The target is isocitrate dehydrogenase (NAD+) from Pseudomonadota, possibly one domain of the full protein.

Target sequence: MTAHSKTIPATLIPGDGIGPEIVESVIEILDAVEAPFVWDRQLAGMAGVDAVNDPLPKQTIESIRRTGLALKGPLTTPVGVASSPSM

Starting binder, a nanobody, with both chains numbered sequentially from their first residue: QVQLQESGGGLVQAGGSLRLSCAASERGAIIIIMGWFRQGPGKEREFAAAIISSGRRTYYADSVKGRFTISRDNDKNTVYLQMNSLKPDDTAVYYCAAPQHIRLRLVRTVGLYSYWGQGTQVTVSS

Modelled complex:
């Protein structure tokens, strides 16, 4: 594929629930076919809310803008969590 | 921002066992790669073991293969290093570490890792 000295920066958002397991499997497959990605791990969804009170942190947006591509696992939407359904 | 806390170090006789733990701070994120490194007296920090989040792939330095077992509990965001058949040469400060940037081909390389714990001392007496 590409020479081992060349790399492709990309953003990685593992996600919530089963998200991390899914993205890990994708990364393992890409490594096995020698795709030279370097994954910049960033938070979103509930992980973003927990860490910086923002489901789409500025740092995550900047990473995507810089790398131009992202691998994202499933995310739990904060609307469901933040709805305060006193019901 | 990942914070790492090692525990479980101590003094043990040669042939004995210890289990190290590394708890990672968690705000709903899982660390994809966790590694253990060690630094013996007068030596540079060297790779010991690493594990990916699924546990499907583990990595060991040749010097510890067969004696050390790395495992993880994702519910607790904790990685363990079971150290059996300990030798005086295993005496070192043991550090857990995690990378900001994921590159599976570099998991054995100190420079991949961005977040480090404070270390826990393991001393193996002869």
């Amino acid at each position: 594929m590409t020479a081992h000295s060349k790399t492709i920066p990309a953003t990685l958002i593992p996600g919530d629930g089963i998200g991390p397991e899914i993205v890990e499997s994708v990364i393992e497959i890409l490594d096995a076919v020698e795709a030279p990605f370097v994954w910049d791990r960033q938070l979103a969804g509930m992980a973003g809310v927990d860490a910086v009170n923002d489901p789409l942190p500025k740092q995550t947006i900047e990473s995507i803008r810089r790398t131009g591509l992202a691998l994202k696992g499933p995310l739990t939407t904060p609307v469901g969590v933040a709805s305060s359904p006193s019901m | 921002q990942v914070q790492l806390q090692e525990s479980g170090g101590g003094l043990v006789q040669a042939g004995g066992s210890l289990r190290l733990s590394c708890a990672a701070s968690e705000r709903g994120a899982i660390i994809i790669i966790m590694g253990w490194f060690r630094q013996g007296p007068g030596k540079e920090r060297e790779f010991a073991a690493a594990i990916i989040s699924s546990g499907r792939r583990t990595y060991y330095a040749d010097s510890v293969k067969g004696r050390f077992t790395i495992s993880r509990d994702n519910d607790k965001n904790t990685v363990y290093l079971q150290m059996n058949s300990l030798k005086p040469d295993d005496t070192a400060v043991y550090y857990c570490a995690a990378p900001q940037h994921i590159r599976l081909r570099l998991v054995r390389t100190v420079g991949l890792y961005s977040y480090w714990g404070q270390g826990t001392q393991v001393t193996v007496s002869s």

The structures and the outcomes below are all computed, not measured: every effect on binding comes from a model's judgement of a predicted interface, and whether any of these designs really binds is unknown.

Step 1 makes two replacements, R56F + I102V. R56, in the binder's second binding loop (CDR2), hydrogen-bonds to S25 of the target and forms a salt bridge with the target's E28. I102, in the third loop (CDR3), lies against the target's strand residue W39 and shares a backbone-to-backbone hydrogen bond with it. The pair is expected to hurt binding badly, so the starting design remains the best design so far. F56 has no lasting contact with the target, while V102 keeps both contacts with W39 and also reaches I27. A likely reason is that phenylalanine carries no charge to answer E28, though the share owed to I102V can't be separated.

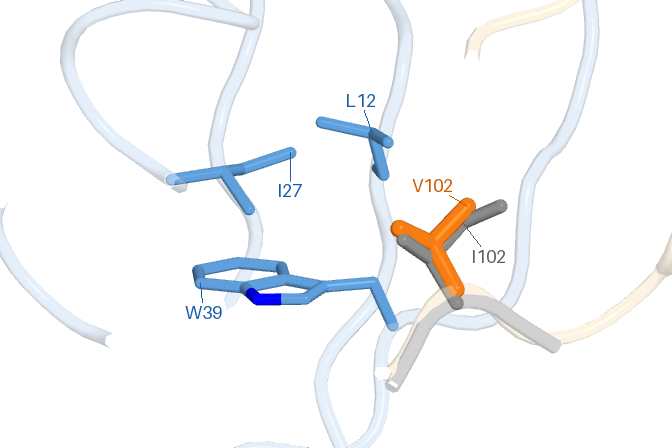
Close-up of I102V, with the old side chain in gray, the new one in orange and target residues L12, I27 and W39 in blue. Each close-up shows one of several predicted models, with close polar atoms joined by dashes; the text follows the consensus of the predictions, so the two can differ.

Step 2 is a single replacement in CDR3, R103P. In the best design so far, R103 rests its side chain on V38, a strand residue of the target. With proline there, the design is much less likely to bind, by the model, and R103 is kept. The model can't place P103 against the target with any confidence, so there are no new contacts to read. Proline is rigid and lacks the backbone N-H that other residues have, which may disturb the shape of the loop.

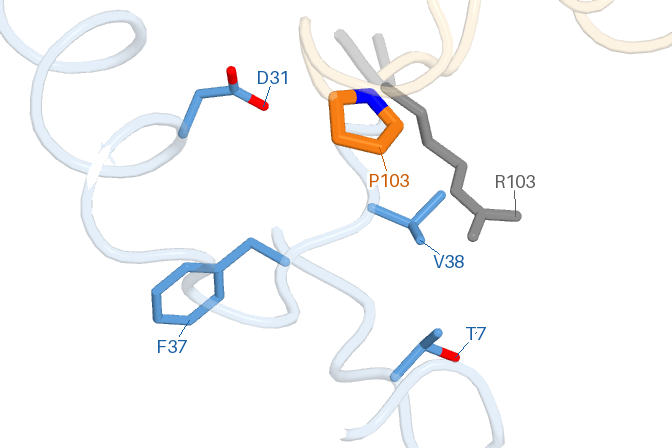
Close-up of R103P, with target residues T7, D31, F37 and V38.

Step 3 pairs I52N + R105E. I52, in CDR2, packs against the target's helix residue E24; R105, in CDR3, forms a salt bridge with D31 of the target. Predicted affinity decreases, and neither replacement is carried forward. N52 does well on paper, hydrogen-bonding to both E24 and E28 while still packing on E24. E105, however, sets a negative charge near the negative D31, and elsewhere S54 loses its side-chain hydrogen bond to E24 and R56 its salt bridge with E28. The repulsion at D31 is the likelier culprit, but the two changes were made together.

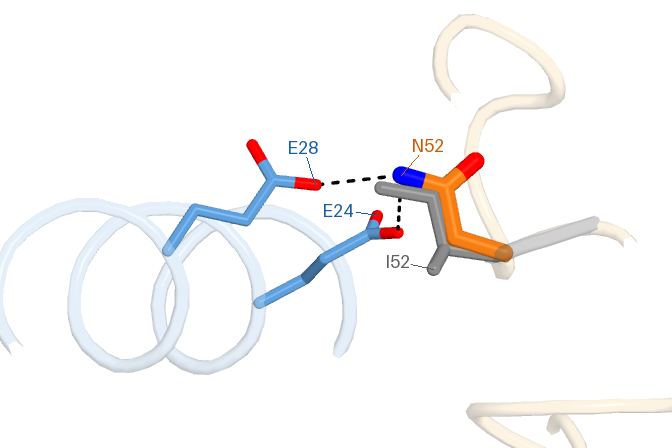
Close-up of I52N, with target residues E24 and E28.

Step 4 returns to position 52 with a different residue and adds a change in the first loop (CDR1): I31L + I52S. I31 only grazes the target's R41, and I52 packs on E24 as before. This design ranks higher than the starting one and becomes the best design so far, so L31 and S52 are both carried forward. S52 now hydrogen-bonds to E24, R57 gains a salt bridge with E28, and L31 grazes R41 much as isoleucine did. A small polar side chain probably suits the charged E24 better than a greasy one, although the gain belongs to the pair.

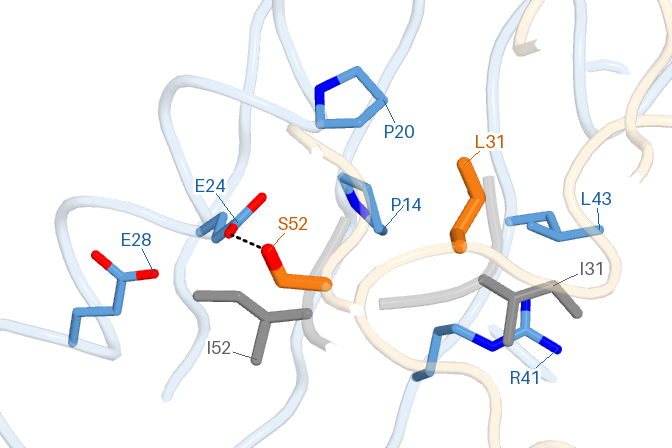
Close-up of I31L and I52S, with target residues P14, P20, E24, E28, R41 and L43.

Step 5 comes back to R103 with a large aromatic residue, R103W. Here the arginine has only light contact with the target's T7, F37 and V38. The replacement is expected to hurt, and R103 stays. W103 actually settles more firmly against T7 and V38, so the listed contacts don't explain the drop; extra packing at this spot simply isn't rewarded.

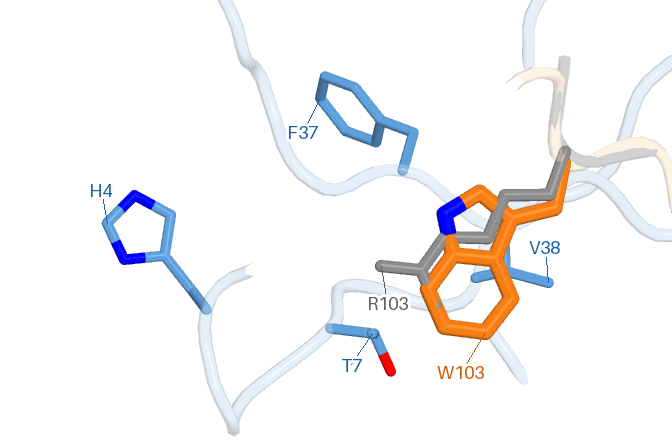
Close-up of R103W, with target residues H4, T7, F37 and V38.

Step 6 combines R27W in CDR1 with L104I in CDR3. R27 forms a salt bridge with D50 of the target, and L104 packs against I27, E28 and D31. The model ranks the double change lower, and the best design so far is unchanged. W27 has only faint contact with A47 and D50, I104 keeps I27 and D31 but loses E28, and R57 drops its salt bridge with E28. Losing a positive charge opposite D50 is a plausible cause, with the part played by L104I left open.

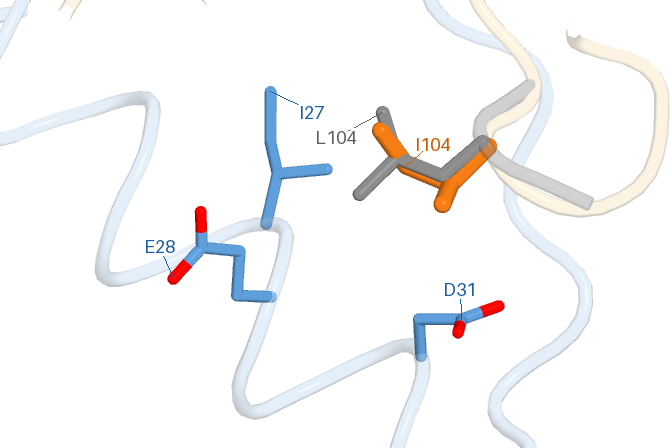
Close-up of L104I, with target residues I27, E28 and D31.

Step 7 changes two CDR3 residues at once, I102P + L104Y. I102 holds W39 through packing and the backbone-to-backbone hydrogen bond; L104 covers I27, E28 and D31. Predicted affinity decreases sharply, and both original residues are retained. Neither new side chain can be placed reliably, so the contacts say little. Proline at 102 can't offer a backbone N-H, which may unsettle the loop where it meets W39, but tyrosine at 104 could also contribute.

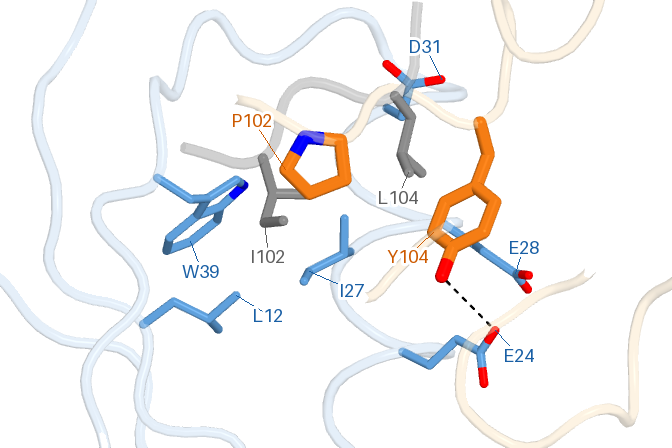
Close-up of I102P and L104Y, with target residues L12, E24, I27, E28, D31 and W39.

Step 8 moves to two neighbouring serines in CDR2, S53H + S54H. Both hydrogen-bond to the target's E24 through backbone and side chain alike, and S54 also touches E21. With two histidines the design is less likely to bind, by the model, and the serines stay. H53 keeps only its backbone hydrogen bond to E24. H54 keeps both of its own and adds packing on P20, while I102 picks up contact with R41 and R57 loses its salt bridge with E28. Histidine's greater bulk may fit poorly beside E24, but the pair can't be pulled apart.

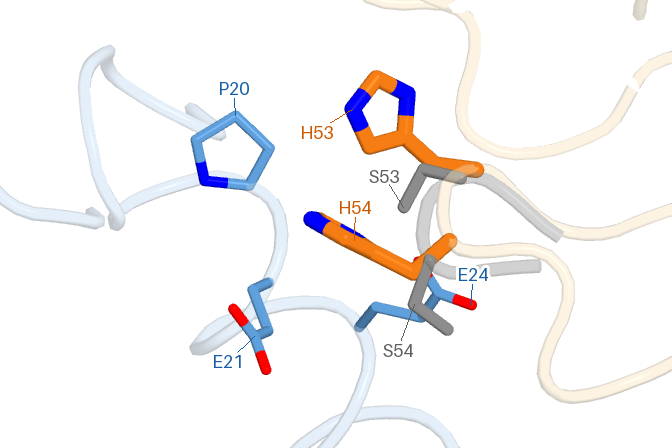
Close-up of S53H and S54H, with target residues P20, E21 and E24.

Step 9 tests position 102 alone, with I102Y. The isoleucine packs on W39 and shares the backbone-to-backbone hydrogen bond with it. The tyrosine design ranks far lower, and I102 remains. Y102 nevertheless shows the same two contacts with W39, so the contact list doesn't account for so large a fall. Tyrosine is bigger and more polar than isoleucine, and either trait could be unwelcome here.

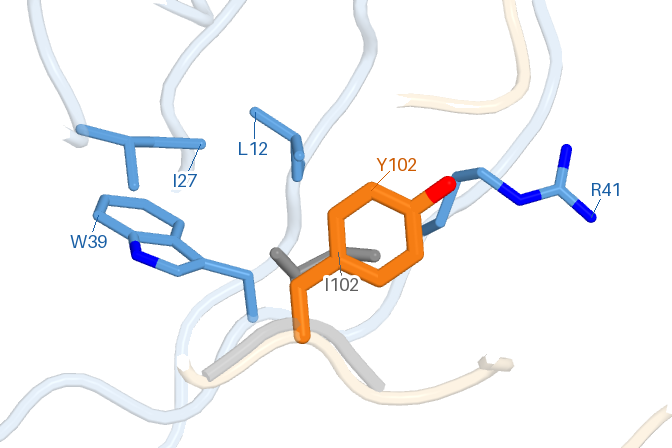
Close-up of I102Y, with target residues L12, I27, W39 and R41.

Step 10 puts isoleucine back at position 31 and adjusts a CDR2 serine: L31I + S54T. L31 barely meets R41, while S54 touches E21 and hydrogen-bonds to E24 through both backbone and side chain. The combination is expected to hurt, so L31 and S54 are kept. I31 grazes R41 just as leucine did; T54 preserves every contact of the serine and adds packing on E24. I102 gains contact with R41, but R56 loses a salt bridge with E21. That lost charge pairing may matter, though nothing here shows which replacement caused it.

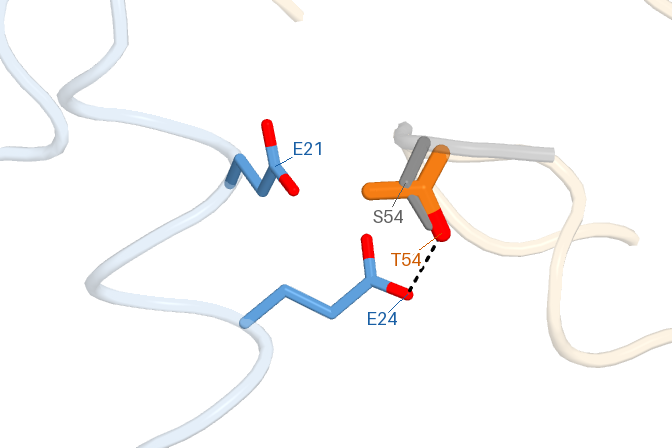
Close-up of S54T, with target residues E21 and E24.

Step 11 isolates position 31 with an aromatic residue, L31Y. The leucine has only marginal contact with R41. Despite what follows, predicted affinity decreases, and L31 holds its place. Y31 both hydrogen-bonds to R41 and packs on it, yet the neighbouring I32 loses its packing on the target's P14. The larger side chain may disturb its surroundings by more than its own new contacts repay.

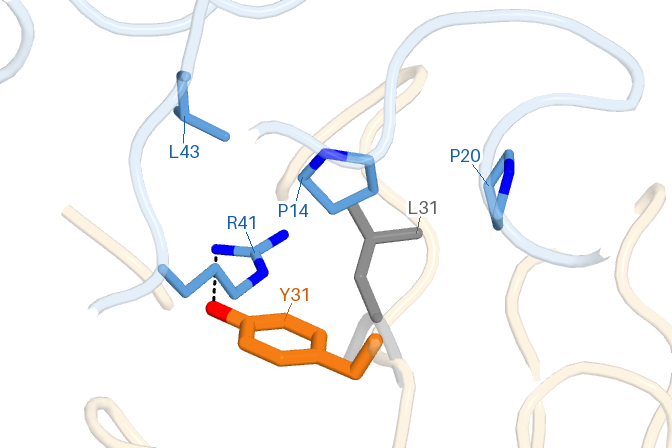
Close-up of L31Y, with target residues P14, P20, R41 and L43.

Step 12 asks whether another small polar residue can stand in at 52: S52N, by itself. S52 hydrogen-bonds to E24. The model sees practically no difference between the two designs, and S52 is kept. N52 holds the hydrogen bond and adds packing on E24, while R56 loses its hydrogen bond to S25 and its salt bridge with E28. The gain and the losses may roughly cancel, since either residue offers E24 a polar partner.

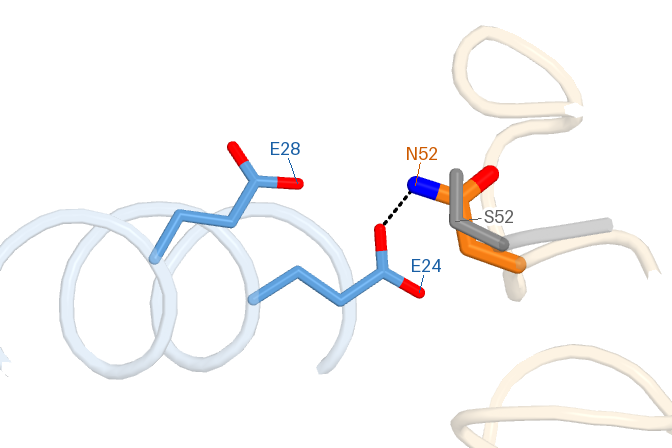
Close-up of S52N, with target residues E24 and E28.

Step 13 enlarges two greasy residues, I32M + I102W. I32, in CDR1, packs on L12 and P14 of the target; I102 has its usual packing and backbone-to-backbone hydrogen bond at W39. The outcome is a large predicted loss, and both isoleucines stay. M32 touches P14 and R41 but no longer L12. W102 keeps its contacts with W39 and spreads onto L12 and I27, while R56 loses its salt bridge with E28. Tryptophan may be too bulky for position 102, though I32M can't be cleared of blame.

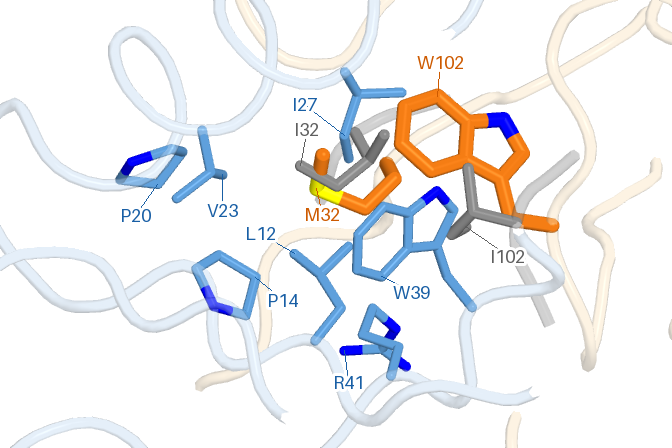
Close-up of I32M and I102W, with target residues L12, P14, P20, V23, I27, W39 and R41.

Step 14 replaces a greasy CDR3 residue with a polar one, L104N. The leucine packs on I27, E28 and D31. By the model this design is less likely to bind, and L104 remains. N104 makes a hydrogen bond to D31 in place of all that packing, and two salt bridges vanish nearby: R56 with E21, and R105 with D31. One polar contact probably doesn't make up for the lost greasy cover over I27.

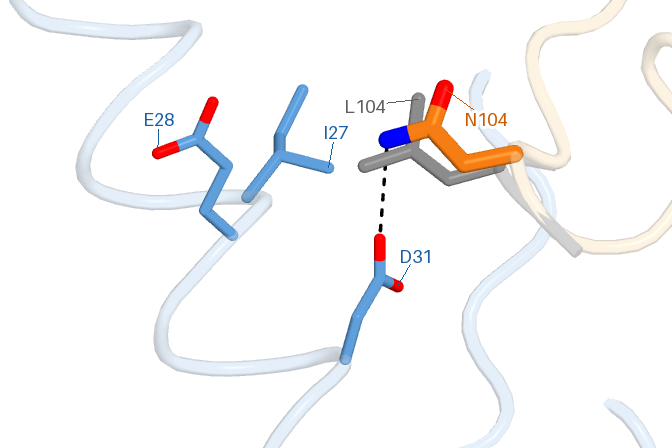
Close-up of L104N, with target residues I27, E28 and D31.

Step 15 is a single replacement in CDR1, I30T. In the best design so far, I30 has no lasting contact with the target. Threonine is expected to help: the design ranks higher, and T30 is carried forward together with L31 and S52. T30 packs on the target's loop residues P14 and L43 and hydrogen-bonds to R41 through both its backbone and its side chain, while R27 gains packing on A47. The threonine hydroxyl can hydrogen-bond where isoleucine's side chain can't, which probably favors it beside R41.

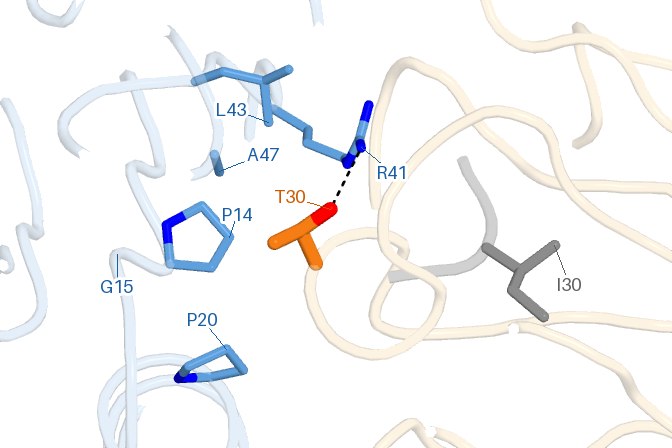
Close-up of I30T, with the old binder laid onto the new pose and target residues P14, G15, P20, R41, L43 and A47.

Step 16 restores isoleucine at two positions, T30I + S52I. T30 has the contacts just described with P14, L43 and R41; S52 hydrogen-bonds to E24 and packs on it. The double change ranks far lower, leaving T30 and S52 in place. I30 shifts to P20, and I52 packs on E24 without a hydrogen bond. R27 loses both A47 and its salt bridge with D50, and A29 loses its packing on P20. Two polar side chains give way to greasy ones beside charged residues, a likely reason for the fall, though its size can't be divided between them.

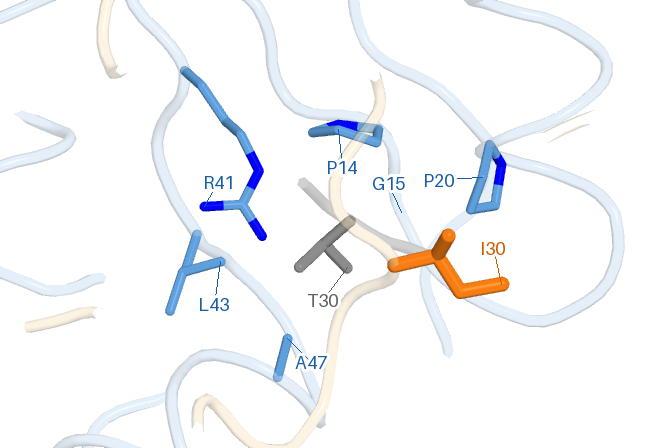
Close-up of T30I, with target residues P14, G15, P20, R41, L43 and A47.

That was the last step. The overall best is the design from step 15, which differs from the start by I30T, I31L and I52S and is predicted to bind far better than it.

Final binder sequence: QVQLQESGGGLVQAGGSLRLSCAASERGATLIIMGWFRQGPGKEREFAAAISSSGRRTYYADSVKGRFTISRDNDKNTVYLQMNSLKPDDTAVYYCAAPQHIRLRLVRTVGLYSYWGQGTQVTVSS

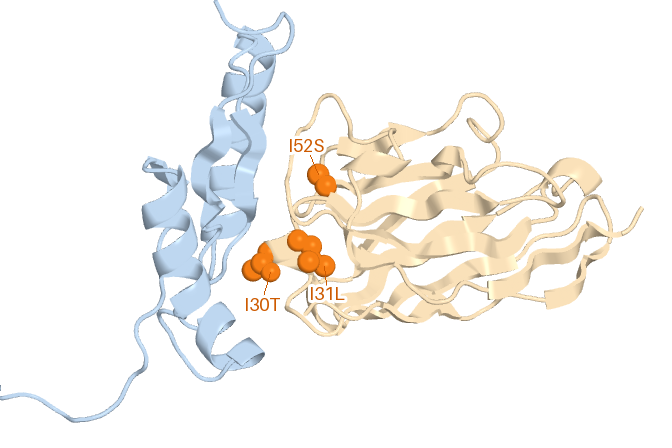
The whole final complex, with the target in pale blue, the binder in pale orange and the side chains that differ from the start as orange spheres.

What the predictions favor for this target is a binder that answers its charges and keeps a few greasy contacts. The helix residues E21, E24, E28 and D31, along with D50, call for positive or polar partners. In the final design R56 pairs with E21 and E28, R57 with E28, R105 with D31 and R27 with D50. Replacing R56, R105 or R27 came with a predicted loss each time, always alongside a second change, so their individual worth is likely rather than shown. An acidic residue facing D31 is best avoided.

Around E24, small polar side chains look right. Serine and asparagine are about equal at 52, while isoleucine there belonged to the lower-ranked design in both paired comparisons with serine. S53 and S54 are best left alone, since the larger residues tried there, all in pairs, ranked lower. At position 30, threonine beats isoleucine on its own, with R41, P14 and L43 as its partners. At 31, leucine is preferred to tyrosine; its advantage over isoleucine was never isolated.

In CDR3, I102 against W39 appears the least forgiving: tyrosine alone is a large predicted loss, and valine, proline and tryptophan each belonged to pairs that fell just as far. L104 should stay greasy over I27, E28 and D31, as asparagine alone ranks lower. R103 is worth keeping even though its contacts are modest, because both proline and tryptophan ranked lower, proline by far. Q100 and H101 also contact the target's strand residues, D40 among them, but were never varied, so their importance remains open. Finally, added contacts are a poor guide by themselves: W103 and Y31 both gained some and were still predicted to bind less well.